Substitutions in a minibinder designed against a DUF2384 domain-containing protein

The target was a DUF2384 domain-containing protein from Pseudomonadota.

Target sequence: MTVSAGVYAYITEQRELLARLERFAGTSEYRFLLAAIEPMAVENPEPWLSEWLIHPAPGLGGLPIDAVALPGGVDRVQQHLLWMTTFVVS

Starting binder sequence: SNMTILKAVFAINQLEHLREQLEAEGSEEAREAIIVVDEMLEELWPLLAELKRENARRRGLIPQ

Predicted starting complex, target first:
């Protein structure tokens, strides 16, 4: 029994995305981003950050996991997270 | 409540992405749907701001 070409392509893309997330999760850059949202979290924020990294964020022009791979991207993503999650005195 | 800031951020991001997809589609039905998405975003941004303010109050960063 074979999986259709369309389903196979989708599964392959998801596997590759999750593999990239797994590699990033082992980096100091990941921990740097995690630290930005820890003050907003009551419990472990890692499930939220993992989910957020692999879903589109239009303010970053696409997936945050892609954005962190660009030059200066980790800092740009961190600033975006801080902007979205912290109170700014008006 | 404390996870609510992060949930609101995620919801806003997903609605913004949906809005981009609807704009790319360009149909009349998509334009009508954008109106609804914009209404939802107009409600969520102030909610997020209030959640952030409440969090800052709890943490002692601003007065009650």
């Amino acid at each position: 029994m074979t999986v259709s070409a369309g389903v196979y392509a989708y599964i392959t893309e998801q596997r590759e995305l999750l593999a990239r997330l797994e590699r990033f999760a082992g980096t100091s850059e990941y921990r740097f981003l995690l630290a930005a949202i820890e003050p907003m979290a009551v419990e472990n924020p890692e499930p939220w950050l993992s989910e957020w990294l692999i879903h589109p964020a239009p303010g970053l022009g696409g997936l945050p996991i892609d954005a962190v791979a660009l030059p200066g991207g980790v800092d740009r993503v961190q600033q975006h997270l801080l902007w979205m999650t912290t109170f700014v005195v008006s | 409540s404390n996870m609510t800031i992060l949930k609101a951020v995620f919801a806003i991001n997903q609605l913004e992405h949906l809005r981009e997809q609807l704009e790319a589609e360009g149909s009349e039905e998509a334009r009508e749907a954008i109106i609804v998405v914009d209404e939802m975003l107009e409600e969520l941004w102030p909610l997020l701001a209030e959640l952030k303010r409440e969090n800052a109050r709890r943490r002692g960063l601003i007065p009650q």

All structures and binding outcomes described here were predicted by computation rather than measured.

Swapping in valine for binder His17, tryptophan for Lys52 and leucine for Arg53 gave a far weaker predicted binder than the starting design, which remained the current lead. His17 had rested on target Pro56 and Arg53 on target Phe87, while Lys52 had hydrogen-bonded to the target backbone at Trp83 and Thr86. The mutant could not be placed reliably, leaving the cause unresolved.

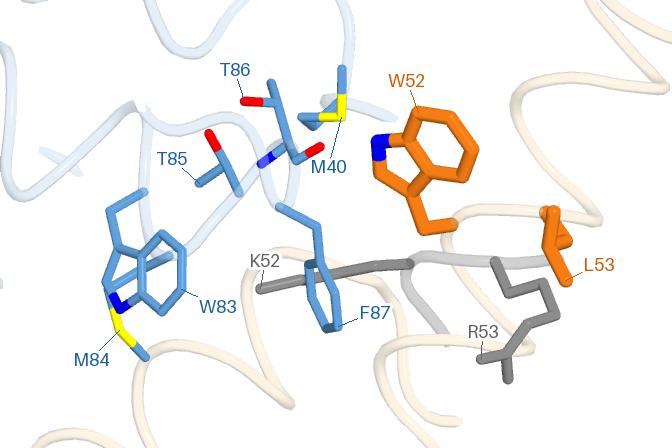
Binder Trp52 and Leu53 (orange) in place of Lys52 and Arg53 (gray), with target Trp83, Thr86 and Phe87 (blue). Here and below, any dashes link polar atoms that lie close in one sampled model; some don't hold up in repeat predictions, and the text doesn't count them.

With lysine in place of Asn2 and glutamate in place of Met3, the binder was predicted to bind less tightly. Neither original loop residue had held a steady contact. Lys2 reached target Pro39, Met40 and Ala41, and Glu3 grazed the surface, but binder Gln14 lost its packing against target His55, which may have outweighed those gains.

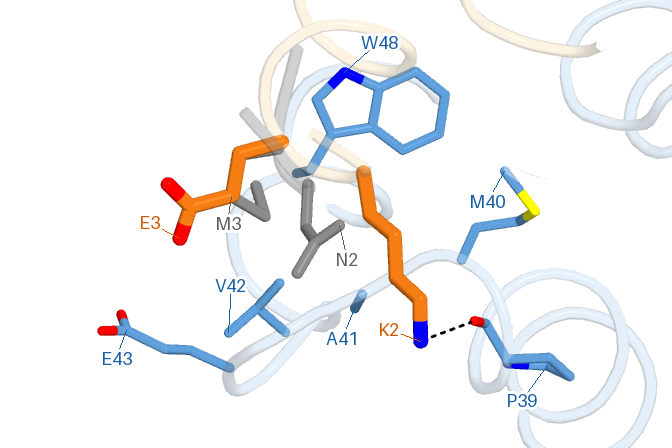
Binder Lys2 and Glu3 in place of Asn2 and Met3, with target Pro39 to Glu43.

The next mutant carried serine in place of binder Asn2, isoleucine in place of Arg53 and valine in place of Ala56. It hurt predicted binding. Position 2 stayed unengaged, while binder positions 53, 56 and 62 all lost contact with target Phe87, suggesting a cost to leaving that aromatic ring less covered.

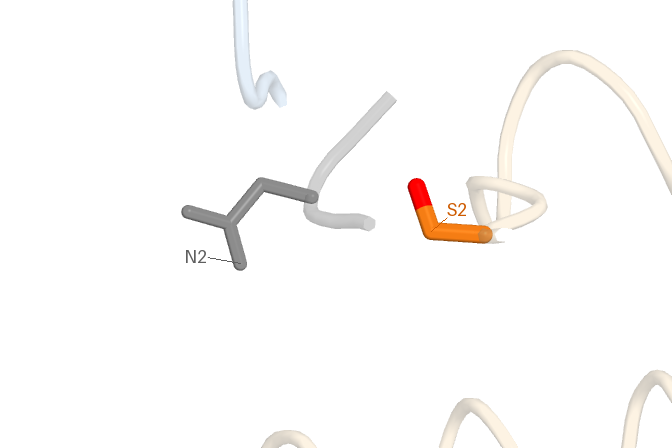
Binder Ser2 in place of Asn2, with the earlier binder laid onto the new pose.

For arginine in place of binder Gln14 and phenylalanine in place of Trp45, the prediction was improved binding, and this mutant became the current lead. Arg14, like glutamine, lay against target His55 and hydrogen-bonded to the backbone of target Pro56. The smaller Phe45 gave up contacts with target Trp83 and Met84. Binder Asn55 gained a hydrogen bond to the target backbone at Pro39, and binder Lys52 lost one at Trp83, so the second helix may have settled differently.

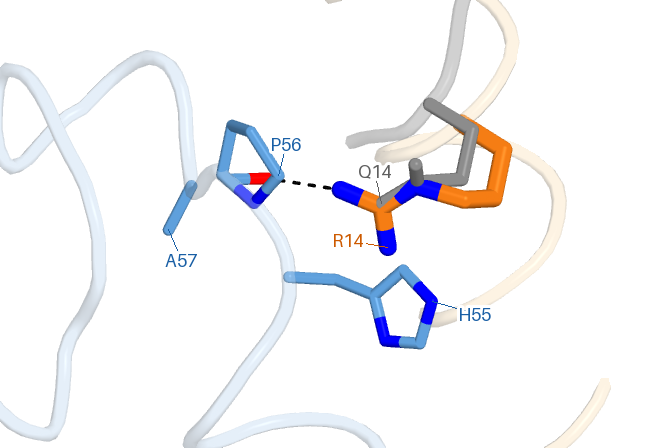
Binder Arg14 in place of Gln14, with target His55, Pro56 and Ala57.

Introducing glutamine in place of Leu6 and lysine in place of Arg14 left the binder with far weaker predicted binding and no dependable bound structure. Leu6 had nestled among target Ile37, Ala41 and Trp48, a nonpolar patch probably ill suited to an amide, although the loss of Arg14 could also have mattered.

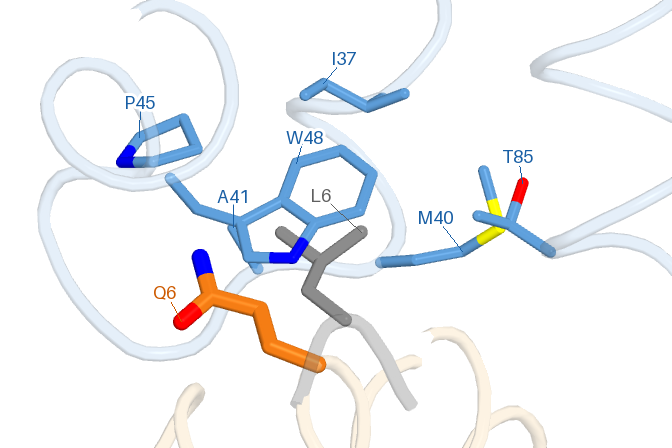
Binder Gln6 in place of Leu6, with target Ile37, Ala41 and Trp48.

With asparagine in place of Thr4, glutamate in place of Asn13 and glutamine in place of Lys52, the binder was predicted to bind more tightly, and all three were carried forward. Glu13 kept the hydrogen bond to target Trp52, added one to target His80 and touched target Ala57. A carboxylate can accept hydrogen bonds from both rings, a plausible but unisolated source of the gain. Asn4 still met target Val42, and Gln52 kept a bond to the target backbone at Met84 but not at Thr86. Binder Arg59 also reached target Pro39.

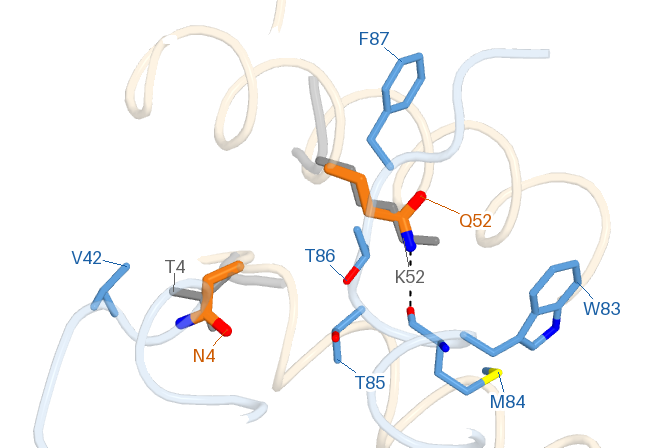
Binder Gln52 and Asn4 in place of Lys52 and Thr4, with target Val42 and Trp83 to Phe87.

Another mutant had alanine in place of binder Val9 and leucine in place of Glu13. It greatly impaired predicted binding and yielded no trustworthy complex. Alanine would offer less bulk where Val9 had met target Trp48 and Met84, and leucine could not reproduce the glutamate's hydrogen bonds.

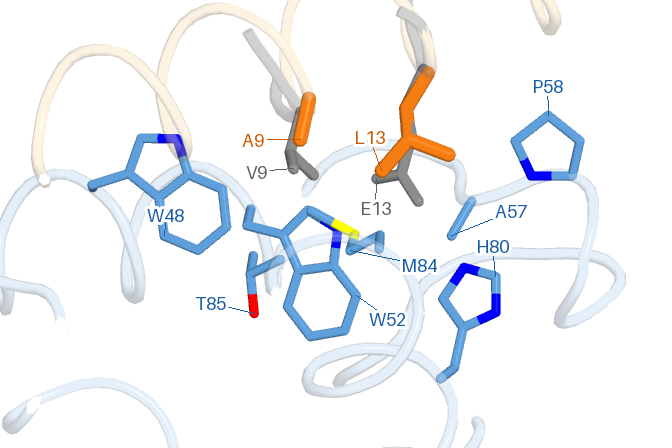
Binder Leu13 and Ala9 in place of Glu13 and Val9, with target Trp48, Trp52, His80 and Met84.

For leucine in place of both Ile5 and Glu13 of the binder, the computed result was much weaker binding, with an uncertain placement. Ile5 had lain against target Met40 and Thr85. Its substitution was conservative, so the lost carboxylate at position 13 seemed the likelier cause.

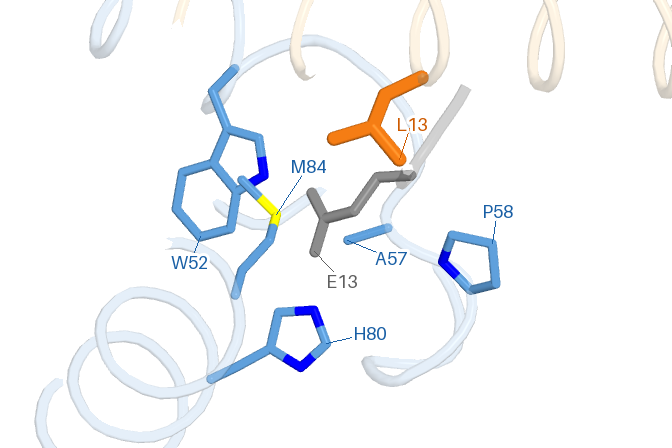
Binder Leu13 in place of Glu13, with target Trp52 and His80.

Swapping in arginine for binder Ile5 and methionine for Leu6 produced a much poorer predicted binder that found no convincing position. Both original residues had occupied the largely nonpolar surface around target Met40 and Trp48, where a charge would probably be costly to bury.

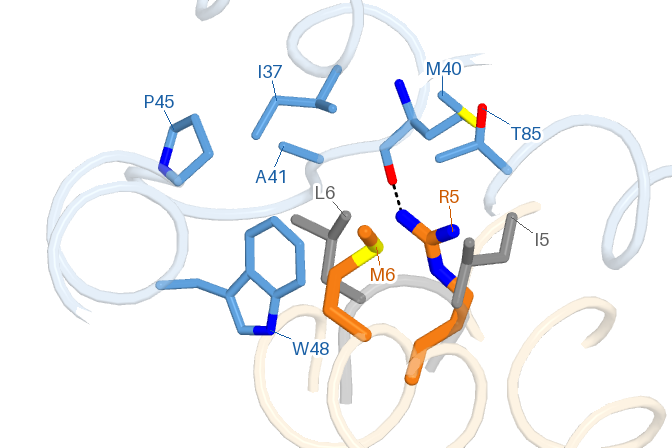
Binder Met6 and Arg5 in place of Leu6 and Ile5, with target Met40, Trp48 and Thr85.

With aspartate in place of Glu16 and valine in place of Ala56, the binder was expected to bind about as tightly, and the current lead stood. The shorter Asp16 still reached target Pro58. Target Phe87 lost binder positions 53, 56 and 62 but gained binder Phe45 and Leu48, which may have compensated.

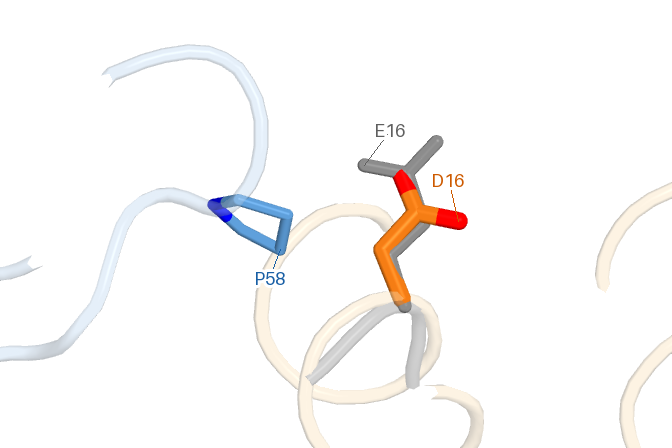
Binder Asp16 in place of Glu16, with target Pro58.

Phenylalanine in place of binder Leu6 was then paired with valine in place of Leu48. The pair severely hurt modelled binding, and no reliable arrangement emerged. Leu48 had only brushed target Met84, so a poor fit of the larger ring beside target Ile37 and Trp48 was the more plausible explanation.

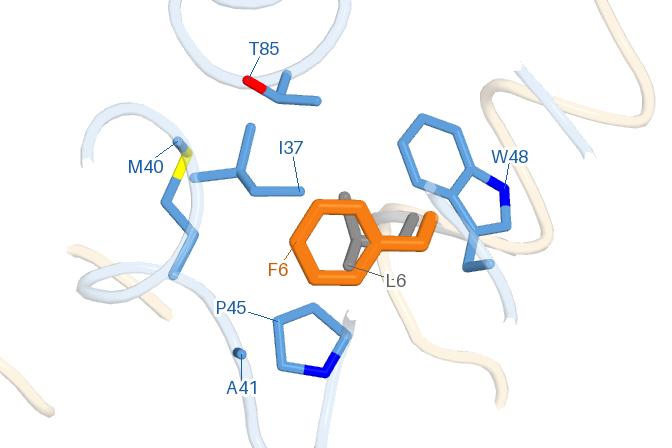
Binder Phe6 in place of Leu6, with target Ile37, Ala41 and Trp48.

For alanine in place of binder Glu13, isoleucine in place of Arg14 and leucine in place of Glu20, predicted binding fell far below that of the current lead, without a credible complex. These nonpolar side chains could not supply the earlier hydrogen bonds to target Trp52, His80 and Pro56. Glu20 had rested on target Pro58.

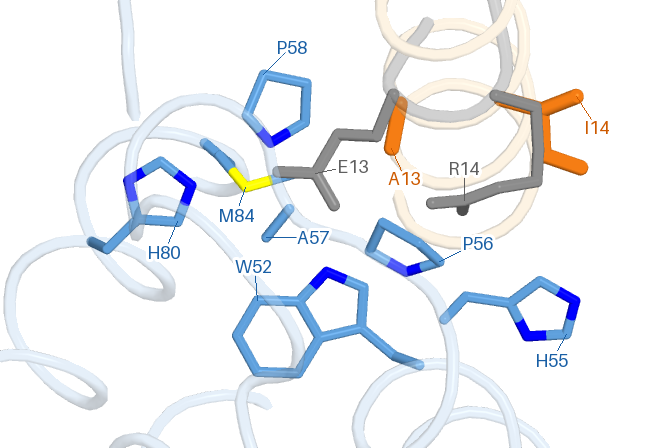
Binder Ala13 and Ile14 in place of Glu13 and Arg14, with target Trp52, His55, Pro56 and His80.

Putting methionine in place of binder Leu6 and glutamate in place of Arg53 gave a far weaker predicted binder. Met6 retained target Ile37 and Trp48 but lost Ala41, Glu53 did not hold target Phe87, and binder Phe10 slipped off target Trp52. Unbranched methionine may have seated the first helix less well, though its effect was not separated from that of Glu53.

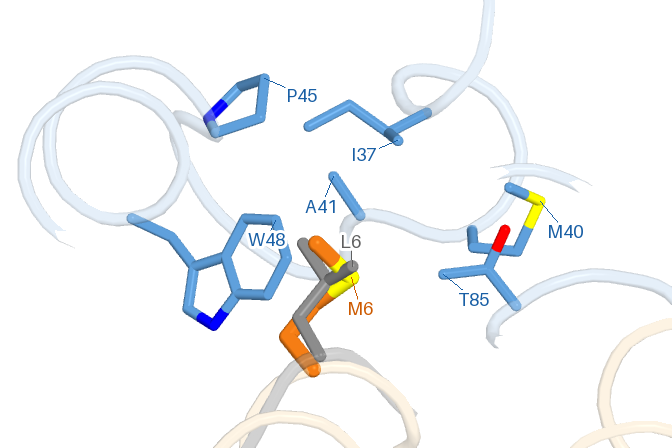
Binder Met6 in place of Leu6, with target Ile37, Ala41 and Trp48.

With lysine in place of Gln52 and histidine in place of Asn55, the binder was predicted to hold the target about equally well, and neither was kept. Lys52 preserved the packing along target Thr85 to Phe87. His55 kept the hydrogen bond to the backbone of target Pro39 and touched target Met40, while binder Arg59 lost its contact. Both positions apparently tolerated another hydrogen-bond donor.

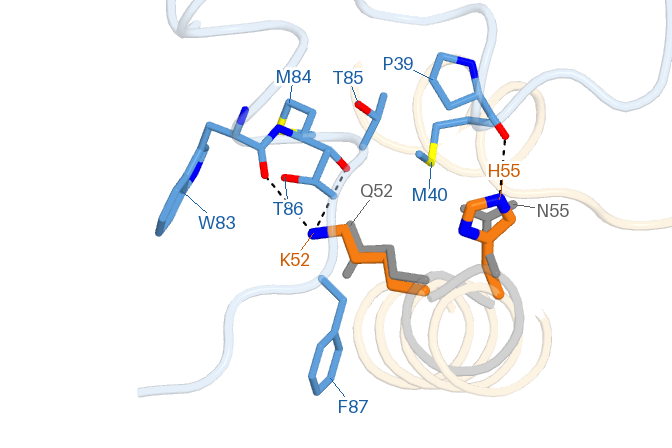
Binder Lys52 and His55 in place of Gln52 and Asn55, with target Pro39, Met40 and Trp83 to Phe87.

A further mutant carried glutamine in place of binder Arg19 and methionine in place of Ala33. It helped predicted binding and became the current lead. Neither position steadily touched the target before or after, so direct contacts did not explain the gain. Elsewhere, target Phe87 exchanged binder Arg53, Ala56 and Ile62 for Leu48 and Ala49, and binder Gln52 added a hydrogen bond to the backbone of target Thr85.

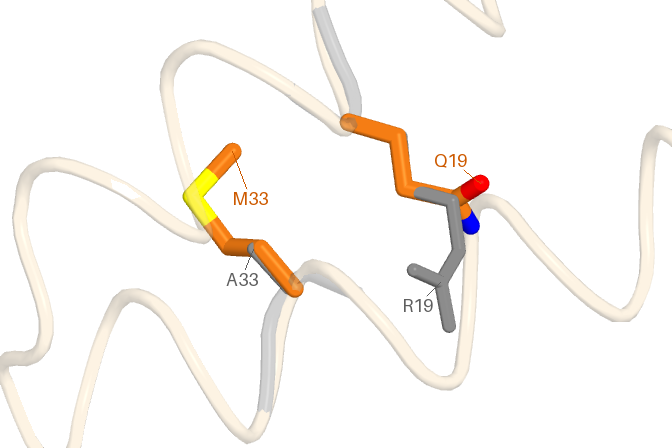
Binder Gln19 and Met33 in place of Arg19 and Ala33.

For alanine in place of binder Glu20 and arginine in place of Ala56, the prediction was weakened binding. Ala20 no longer reached target Pro58. Whereas Ala56 had skimmed target Val89, Arg56 hydrogen-bonded to the backbone of target Thr86, but binder Leu48 and Ala49 left target Phe87. The new bond apparently did not repay the lost packing.

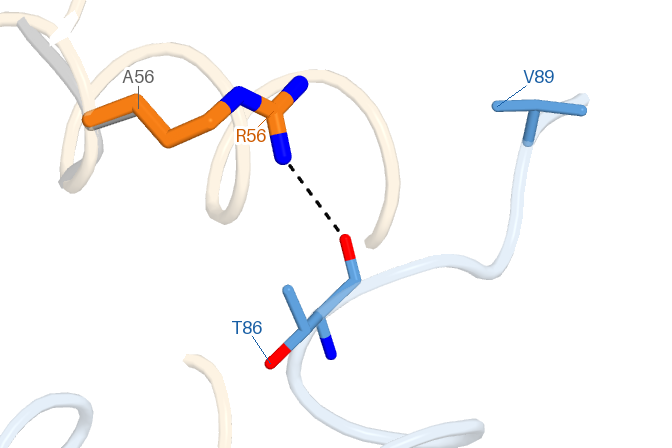
Binder Arg56 in place of Ala56, with target Thr86 and Val89.

Swapping in valine for binder Ile5, tyrosine for Phe10 and lysine for Glu13 left predicted binding far weaker and the pose undetermined. Valine shortened a packing side chain, tyrosine added a hydroxyl where Phe10 had met target Trp48, Glu51, Trp52 and His55, and lysine reversed the charge facing target His80. Any of these could have contributed.

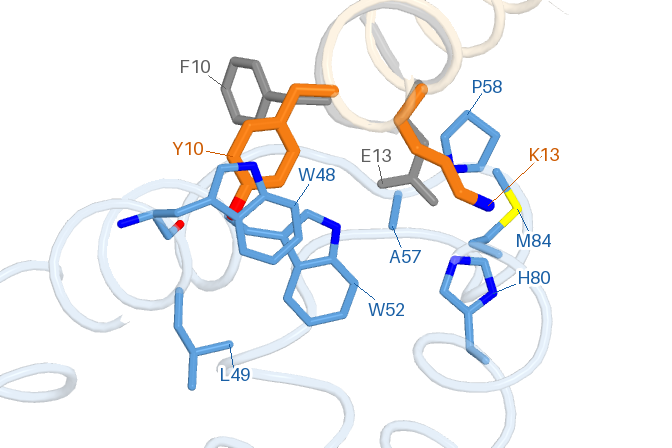
Binder Tyr10 and Lys13 in place of Phe10 and Glu13, laid onto the earlier pose, with target Trp48, Trp52 and His80.

The best design, predicted to bind far better than the start, carried the new residues Asn4, Glu13, Arg14, Gln19, Met33, Phe45 and Gln52.

Final binder sequence: SNMNILKAVFAIERLEHLQEQLEAEGSEEAREMIIVVDEMLEELFPLLAELQRENARRRGLIPQ

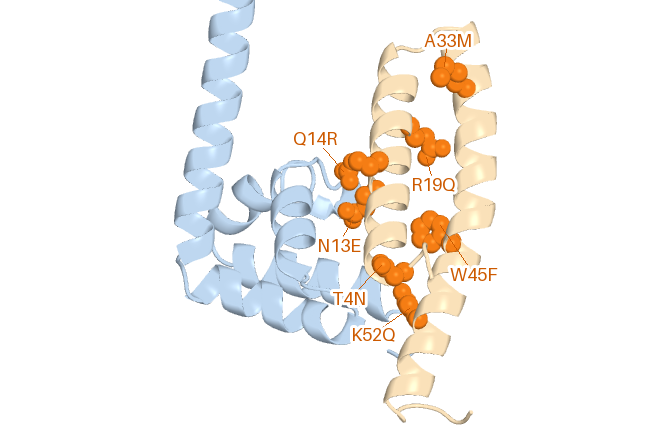
The final complex, with the target pale blue, the binder pale orange and the substituted side chains as orange spheres.

Overall, the predictions favored a first binder helix presenting nonpolar Ile5, Leu6, Val9 and Phe10 to the target surface around Met40, Trp48 and Met84. Further along, they favored a hydrogen-bond acceptor such as glutamate at 13 for target Trp52 and His80, a long donor such as arginine at 14 for the backbone of target Pro56, and side chains at 16, 17 and 20 able to reach target Pro56 or Pro58. On the second helix, they favored glutamine or lysine at 52 and asparagine or histidine at 55 to bond with the target backbone, plus nonpolar cover for target Phe87 from positions 45, 48 and 49. They disfavored mutants that replaced binder Leu6, made position 13 nonpolar or positive, or uncovered target Phe87 without compensation, although each such change was tested only alongside others.